The surface this nanobody covered on its target, a DUF1496 domain-containing protein from Methylobacterium, was a largely hydrophobic helical patch, bordered by a short stretch of strand and a loop carrying charged side chains. Every structure and binding outcome described here came from computation, and none was measured.

Target sequence: MRLALPLLAALTVAALSRPAGAETIVNERFGCHTQEVTDRLFKLVMAGEEEAFGQLLKVSLASGECRSWKLGEEVRLENRTMTYGCIALKDSQDRCYWTPLSAIEKAN

Starting nanobody, 116 residues: EVQLVESGGGLVQPGRSLTLSCAASGFALSERFTGWYRQAPGKQRELVAAIEGPSIHYADSVKGRFTISRDNAKNSIYLQMNSLRPEDTALYYCAAFDFFIMIMYWGQGTQVTVSS

This is the structural model for those sequences.
């Protein structure tokens, strides 16, 4: 009767830390296995080429080359450049997807 | 309804400064790719400056002279244009891209004319 209550309190403290590389999707974005495909899609957005962007993204989603990320998905960050992070679902064995860093980093 | 409204254009002499403003309603700019584009007569529209999450991008022709910024409380983006040149003469557009529905929203444009 006396030993159960102290042990439950100690377990709640450990739940506050996150491992290195753990991230959460904070903006919905796309990501692709090939960084060059992600870069091409991003450049189409920057150029204002929305029809070409939609066509390339549609084909790339259908092939499994790209995926879309939804708010709140928990991911691991495996590698990064200045612009992209290669991310995958936290507990998956999937190859990571090169995704604009804005997916996991809010702007100020 | 999503709206983007530009202001701040005008006629200025070379070497002077101008600040463009774009106020958004209907969505939060902080969640979008947002930026300034320009189109001079007889030329294609080009990106001038953009904000995407933590990243800021500039066209090579404006680096060091123009600064894009965002004010989340006012749901607005700005373009500070310093050291203006006649080549900067164009209609300037505010734009935002919604990655979820894959639509680019455009403002009406504000004219900037740099002439002696």
């Amino acid at each position: 009767m006396r030993l159960a209550l102290p042990l439950l309190a100690a377990l709640t403290v450990a739940a506050l830390s996150r491992p290195a590389g753990a991230e959460t999707i904070v903006n919905e974005r796309f990501g692709c296995h090939t960084q060059e495909v992600t870069d091409r899609l991003f450049k189409l957005v920057m150029a204002g080429e929305e029809e070409a962007f939609g066509q390339l993204l549609k084909v790339s989603l259908a092939s499994g080359e790209c995926r879309s990320w939804k708010l709140g998905e928990e991911v691991r960050l495996e590698n990064r450049t200045m612009t992209y992070g290669c991310i995958a679902l936290k507990d998956s064995q999937d190859r990571c997807y090169w995704t604009p860093l804005s997916a996991i980093e809010k702007a100020n | 309804e999503v709206q983007l409204v530009e202001s701040g254009g005008g006629l200025v002499q070379p070497g002077r400064s101008l600040t463009l403003s774009c106020a958004a309603s209907g969505f939060a700019l902080s969640e979008r790719f947002t930026g300034w584009y320009r189109q001079a007569p007889g030329k294609q529209r080009e990106l001038v400056a953009a904000i995407e999450g933590p990243s800021i991008h500039y066209a090579d022709s404006v680096k060091g002279r123009f600064t894009i910024s965002r004010d989340n409380a006012k749901n607005s983006i700005y373009l500070q244009m310093n050291s203006l040149r006649p080549e900067d003469t164009a209609l300037y557009y505010c734009a935002a891209f919604d990655f979820f529905i894959m639509i680019m929203y455009w403002g009406q444009g504000t004219q900037v004319t740099v002439s002696s």

Residues are numbered sequentially along each chain, not by an antibody scheme. In the starting model, binder F33, Y37, L47 and H57 gathered around target M46, while F97, F99 and M102 of CDR3 covered target F30, V45, F53 and L57. Binder E52 formed a salt bridge with target R29. Each design was made from the best one so far, called the baseline.

## Design 1: F99G

The F99G variant looked like a worse binder than the starting baseline in the prediction. In CDR3, the phenylalanine had rested against target R29, F30 and V45, whereas glycine only grazed that area. Neighbouring binder residues found new contacts, but D98 came close to the like charge of target E28, and M104 lost its backbone hydrogen bond to target E50. The ring probably filled space that its neighbours could not.

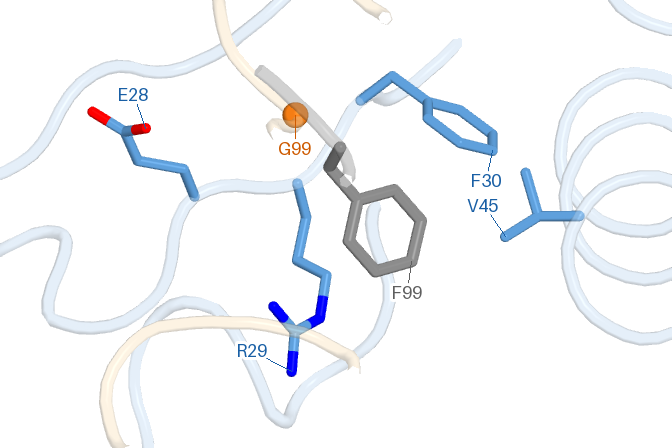
F99G near target E28, R29, F30 and V45, with the old side chain in gray, the new one in orange and target residues in blue. Dashes in these pictures mark polar contacts in a single prediction; the discussion ignores those that don't recur across predictions.

## Design 2: S55Y

For S55Y, the computed verdict was an improved binder. This CDR2 serine had only brushed target M82, but tyrosine lay against target L101 and E105 and hydrogen-bonded to E105. Its greater reach presumably let it use surface that serine could not. The mutation was carried forward.

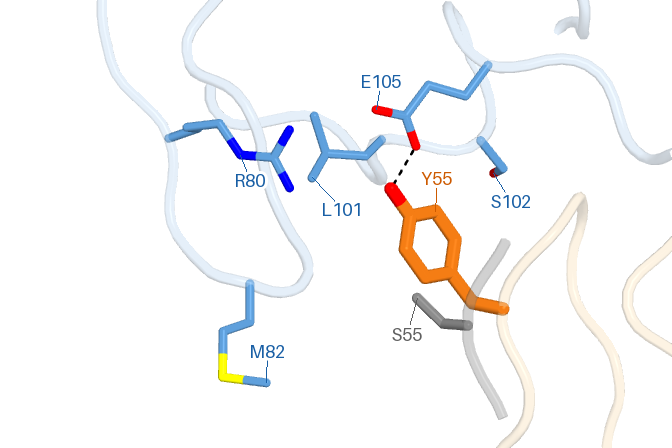
S55Y with target M82, L101, S102 and E105.

## Design 3: F100I

Against the target, F100I made for a better predicted binder. The CDR3 phenylalanine had scarcely met target E28, while isoleucine settled against it. A compact, branched side chain may fit the aliphatic part of that glutamate more easily than a broad ring does. The baseline now carried S55Y and F100I.

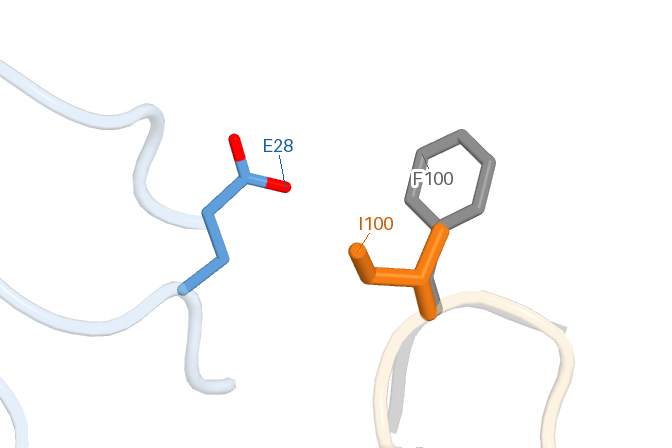
F100I beside target E28.

## Design 4: F99L

F99L was predicted to underperform the baseline by a wide margin. Leucine still touched target R29 and F30, as the phenylalanine did in this baseline. Over in CDR2, binder P54 and Y55 lost packing against target A107 and E105, though Y55 and H57 gained contacts elsewhere. These exchanges do not readily explain so large a drop, but together with F99G they suggest that the position needs an aromatic ring's size or shape.

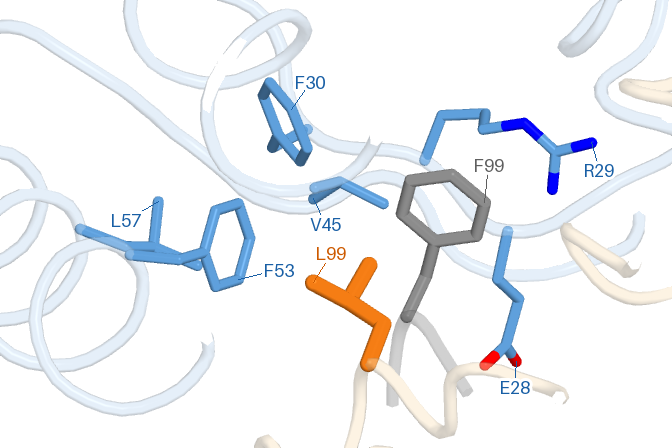
F99L among target R29, F30, V45 and F53.

## Design 5: E31Y

After E31Y, the binder was expected to hold the target far more loosely than the baseline did. The CDR1 glutamate had made a backbone hydrogen bond to target R29. Tyrosine lost it and only skimmed target N27 and R29, and binder F33 came away from target F42. The bulky ring may have kept the backbone from seating against the target loop.

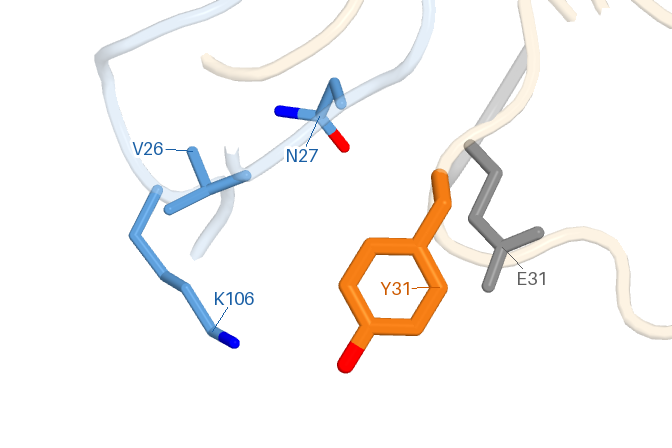
E31Y with target V26, N27 and K106.

## Design 6: F33K and Y55S

The variant combining F33K in CDR1 with Y55S in CDR2 looked like a better binder than the baseline when modelled. F33 had lain against target F42, V45 and M46. Lysine kept the V45 and M46 contacts, and added a hydrogen bond to the V45 backbone and a salt bridge with target E50. The restored serine at binder position 55 gave up target L101 and E105 and met F42 instead.

The pose shifted as well. Binder S30 gained hydrogen bonds to target N27 and R29, framework residues Y37 and L47 left target M46, and Y37 now hydrogen-bonded to target E50. Lysine's greasy stem and charged tip seem well suited to this site, but neither mutation was tested alone on this baseline, so the credit cannot be assigned. Both were kept, alongside F100I.

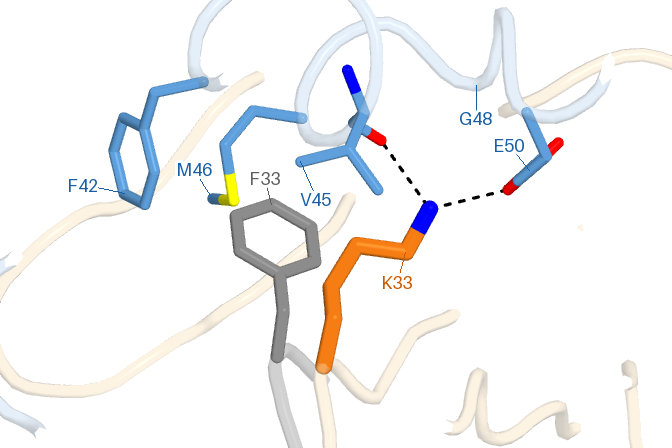
F33K with target F42, V45, M46 and E50.

## Design 7: A50F

The prediction for A50F was a severely impaired binder. The CDR2 alanine had made only glancing contact with target M46, and with phenylalanine the complex could not be modelled with confidence. There may simply be no room for a ring there, although no reliable contacts were available to confirm that.

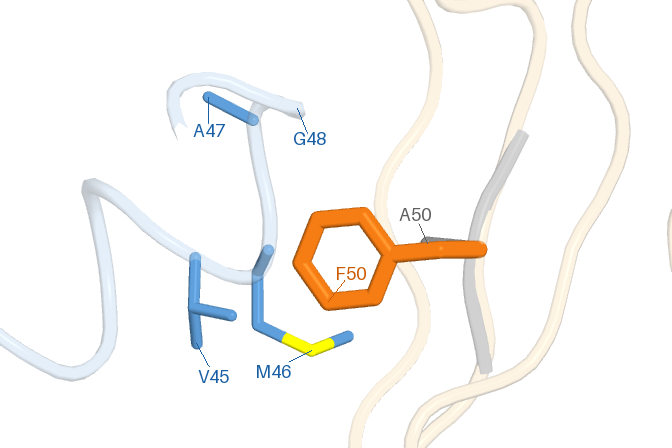
A50F laid onto the earlier design's pose, near target V45, M46, A47 and G48.

## Design 8: K33E

K33E made for a far worse predicted binder. The lysine had bonded to target E50 and the backbone of target V45, while the glutamate variant found no dependable binding orientation. Reversing the charge would put an acid beside E50 and remove the hydrogen-bond donor, which plausibly accounts for the loss.

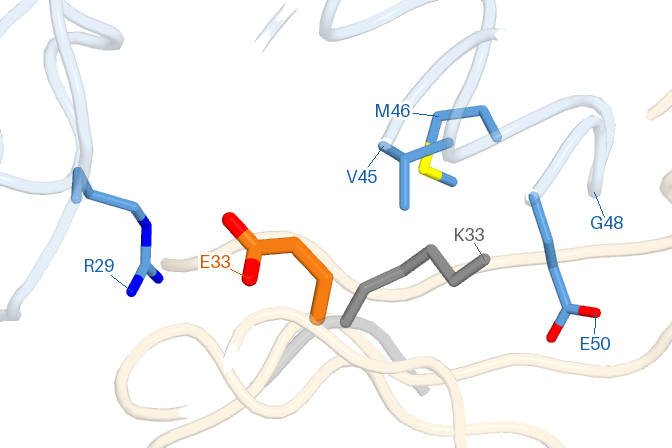
K33E with target V45, M46, G48 and E50.

## Design 9: M102N

M102N roughly matched the baseline in predicted binding and was not kept. The CDR3 methionine had covered target F53, G54 and L57, which asparagine hardly reached. Since thinning this hydrophobic contact made so little difference, it was probably peripheral to the interface.

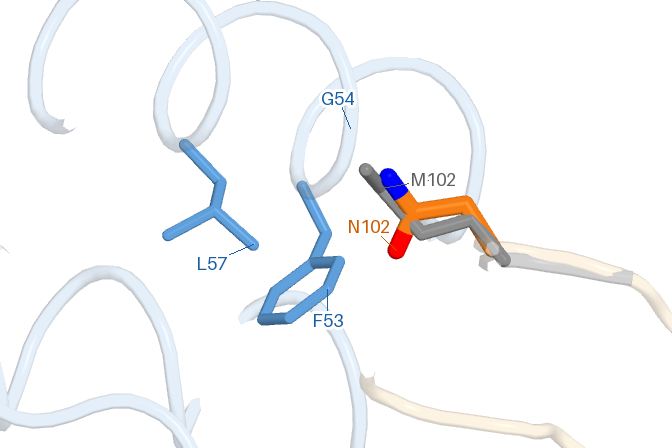
M102N beside target F53, G54 and L57.

## Design 10: F97Q

With F97Q, the modelled grip on the target was far looser than the baseline's. This CDR3 phenylalanine had spanned target V45, E50 and F53, and glutamine retained only V45. The salt bridge from binder K33 to target E50 also went, as did the contact of binder I100 with target E28. The ring may both bury hydrophobic surface and help hold E50 where the lysine can reach it.

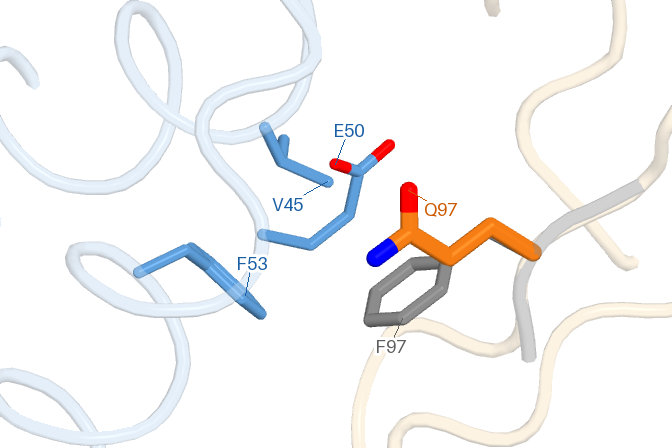
F97Q with target V45, E50 and F53.

## Design 11: E31Q

The E31Q variant looked neither better nor worse than the baseline in the prediction. Glutamine preserved the backbone hydrogen bond from CDR1 to target R29. It has nearly the shape of glutamate but is neutral, so the negative charge apparently mattered little, even beside an arginine. The baseline kept E31.

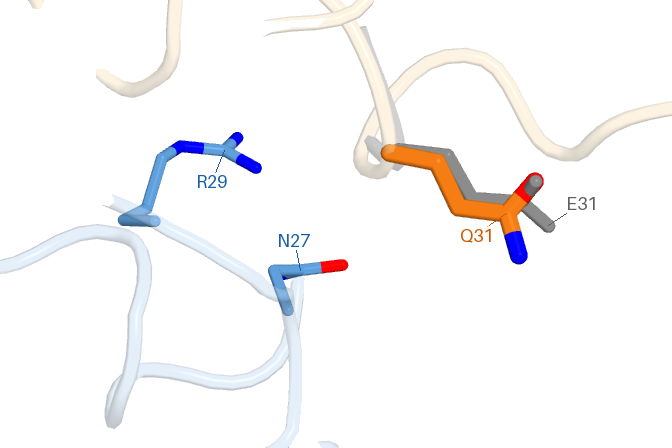
E31Q beside target N27 and R29.

## Design 12: F97T

For F97T, the computed verdict was a greatly impaired binder. No trustworthy arrangement of the complex emerged, so new contacts could not be read. Threonine is short and partly polar, and it probably could not replace the ring across target V45, E50 and F53, in keeping with the glutamine result.

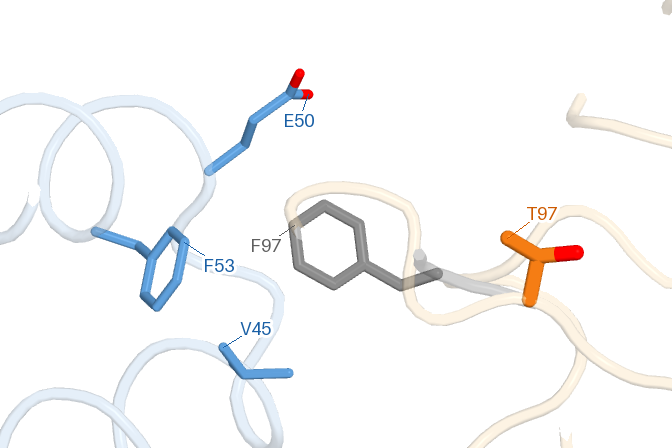
F97T with target V45, E50 and F53.

## Design 13: E31H

Against the target, E31H made for a worse predicted binder. Histidine retained the backbone hydrogen bond to target R29, but neighbouring binder S30 lost its hydrogen bond to target N27. With glutamine tolerated and tyrosine very costly on an earlier baseline, rings seem to sit badly at this point in CDR1.

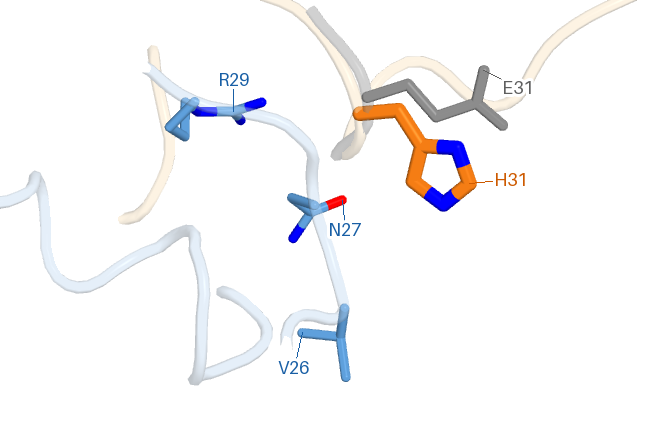
E31H near target V26, N27 and R29.

## Design 14: F97K

F97K fell far short of the baseline in predicted binding, and the variant could not be placed reliably on the target. Target E50 lay nearby as a possible partner, but binder K33 already paired with it. Another lysine would probably crowd like charges together while giving up the ring's flat contact with target V45 and F53.

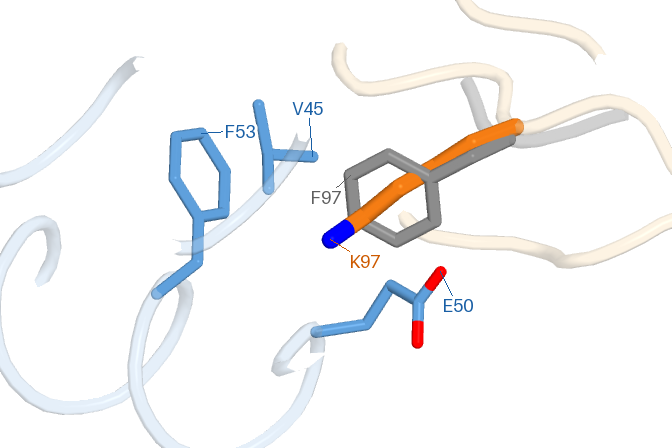
F97K laid onto the earlier design's pose, with target V45, E50 and F53.

## Design 15: I100R

After I100R, the binder was expected to hold on far more weakly than the baseline. Isoleucine had nestled against target E28 and R29, whereas the arginine variant's binding mode was uncertain. Any attraction to E28 may have been outweighed by repulsion from R29 or by sheer size. The latter would agree with isoleucine's earlier advantage over phenylalanine.

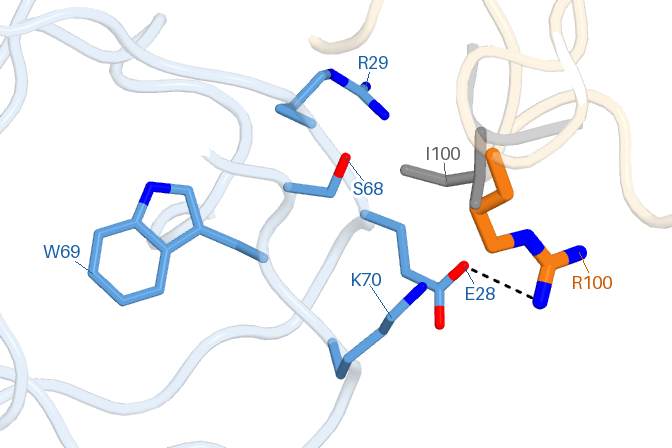
I100R with target E28, R29, S68, W69 and K70.

## Design 16: H57L

The H57L variant looked like a far worse binder than the baseline when modelled. The CDR2 histidine had touched target M46 and A47. Leucine kept only M46, and binder L47 in the framework lost contact with target G48. The flat, polar ring may fit this end of the helix better, though the visible changes were small for so large a penalty.

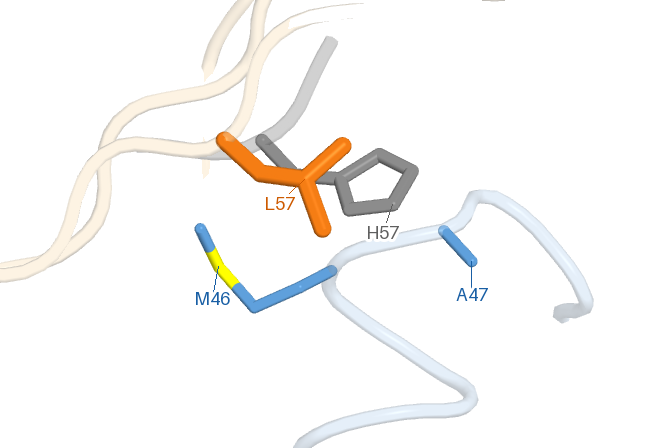
H57L beside target M46 and A47.

## Design 17: K33S

The prediction for K33S was a badly impaired binder. Serine barely reached target V45 and M46 and made neither of the lysine's polar bonds. Binder Y37 returned from target E50 to the M46 backbone, and binder S30 lost its hydrogen bonds to target N27 and R29. A regained backbone bond from binder M104 to target E50 did not compensate. This single mutation suggests that K33 supported the contacts that appeared when the pose shifted.

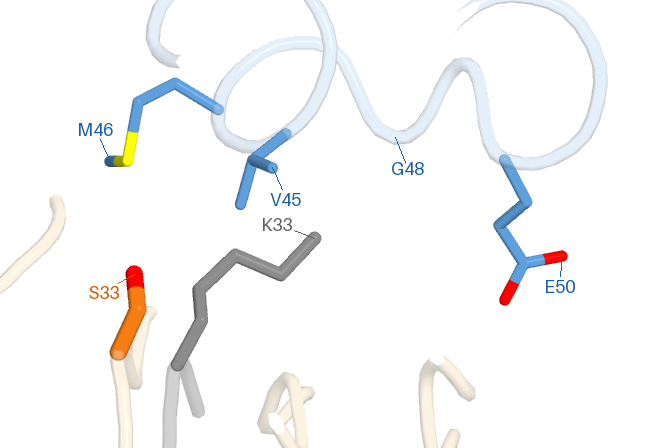
K33S with target V45, M46, G48 and E50.

## Design 18: E52I

E52I made for a far worse predicted binder. The CDR2 glutamate had formed a salt bridge with target R29, hydrogen-bonded to target S102 and leaned on target F42 and M46. Isoleucine gave no convincing model of the complex. It could offer hydrophobic surface, but the missing carboxylate would probably leave R29 and S102 without a partner.

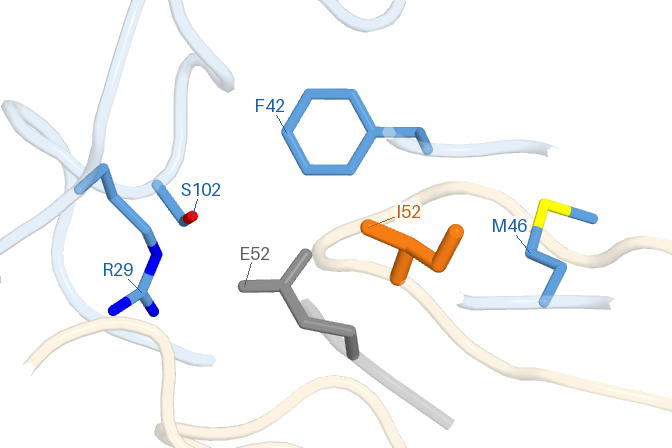
E52I among target R29, F42, M46 and S102.

## The final design

The best design overall was design 6, which differed from the start only by F33K and F100I, since position 55 had returned to serine. It was predicted to bind far better than the starting nanobody, and its interface was modelled with confidence.

Final sequence: EVQLVESGGGLVQPGRSLTLSCAASGFALSERKTGWYRQAPGKQRELVAAIEGPSIHYADSVKGRFTISRDNAKNSIYLQMNSLRPEDTALYYCAAFDFIIMIMYWGQGTQVTVSS

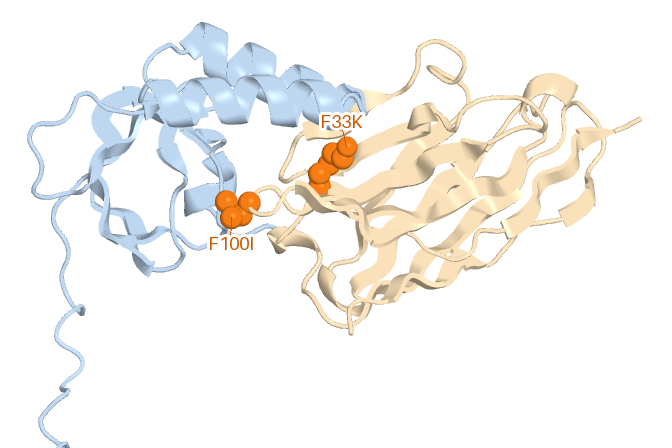
The whole final complex, with the target in pale blue, the binder in pale orange and the side chains that differ from the start as orange spheres.

The predictions favored a binder that covered the hydrophobic patch around target V45, M46 and F53 while pairing with the charges at its edges. That meant phenylalanines at binder positions 97 and 99, a lysine at 33 reaching target E50, and a glutamate at 52 facing target R29 and S102. They also favored a compact isoleucine at binder position 100, histidine at 57, and hydrogen bonds from binder S30 and E31 to the target loop carrying N27 and R29.

Elsewhere on the binder, the models tolerated glutamine at 31 and asparagine at 102, and tyrosine at 55 helped in the earlier pose but was not needed in the best design. They disfavored rings at 31 or 50, bulky residues at 100, a short or acidic residue at 33, the aliphatic replacements tried at 52 and 57, and every non-aromatic replacement tried at 97 and 99.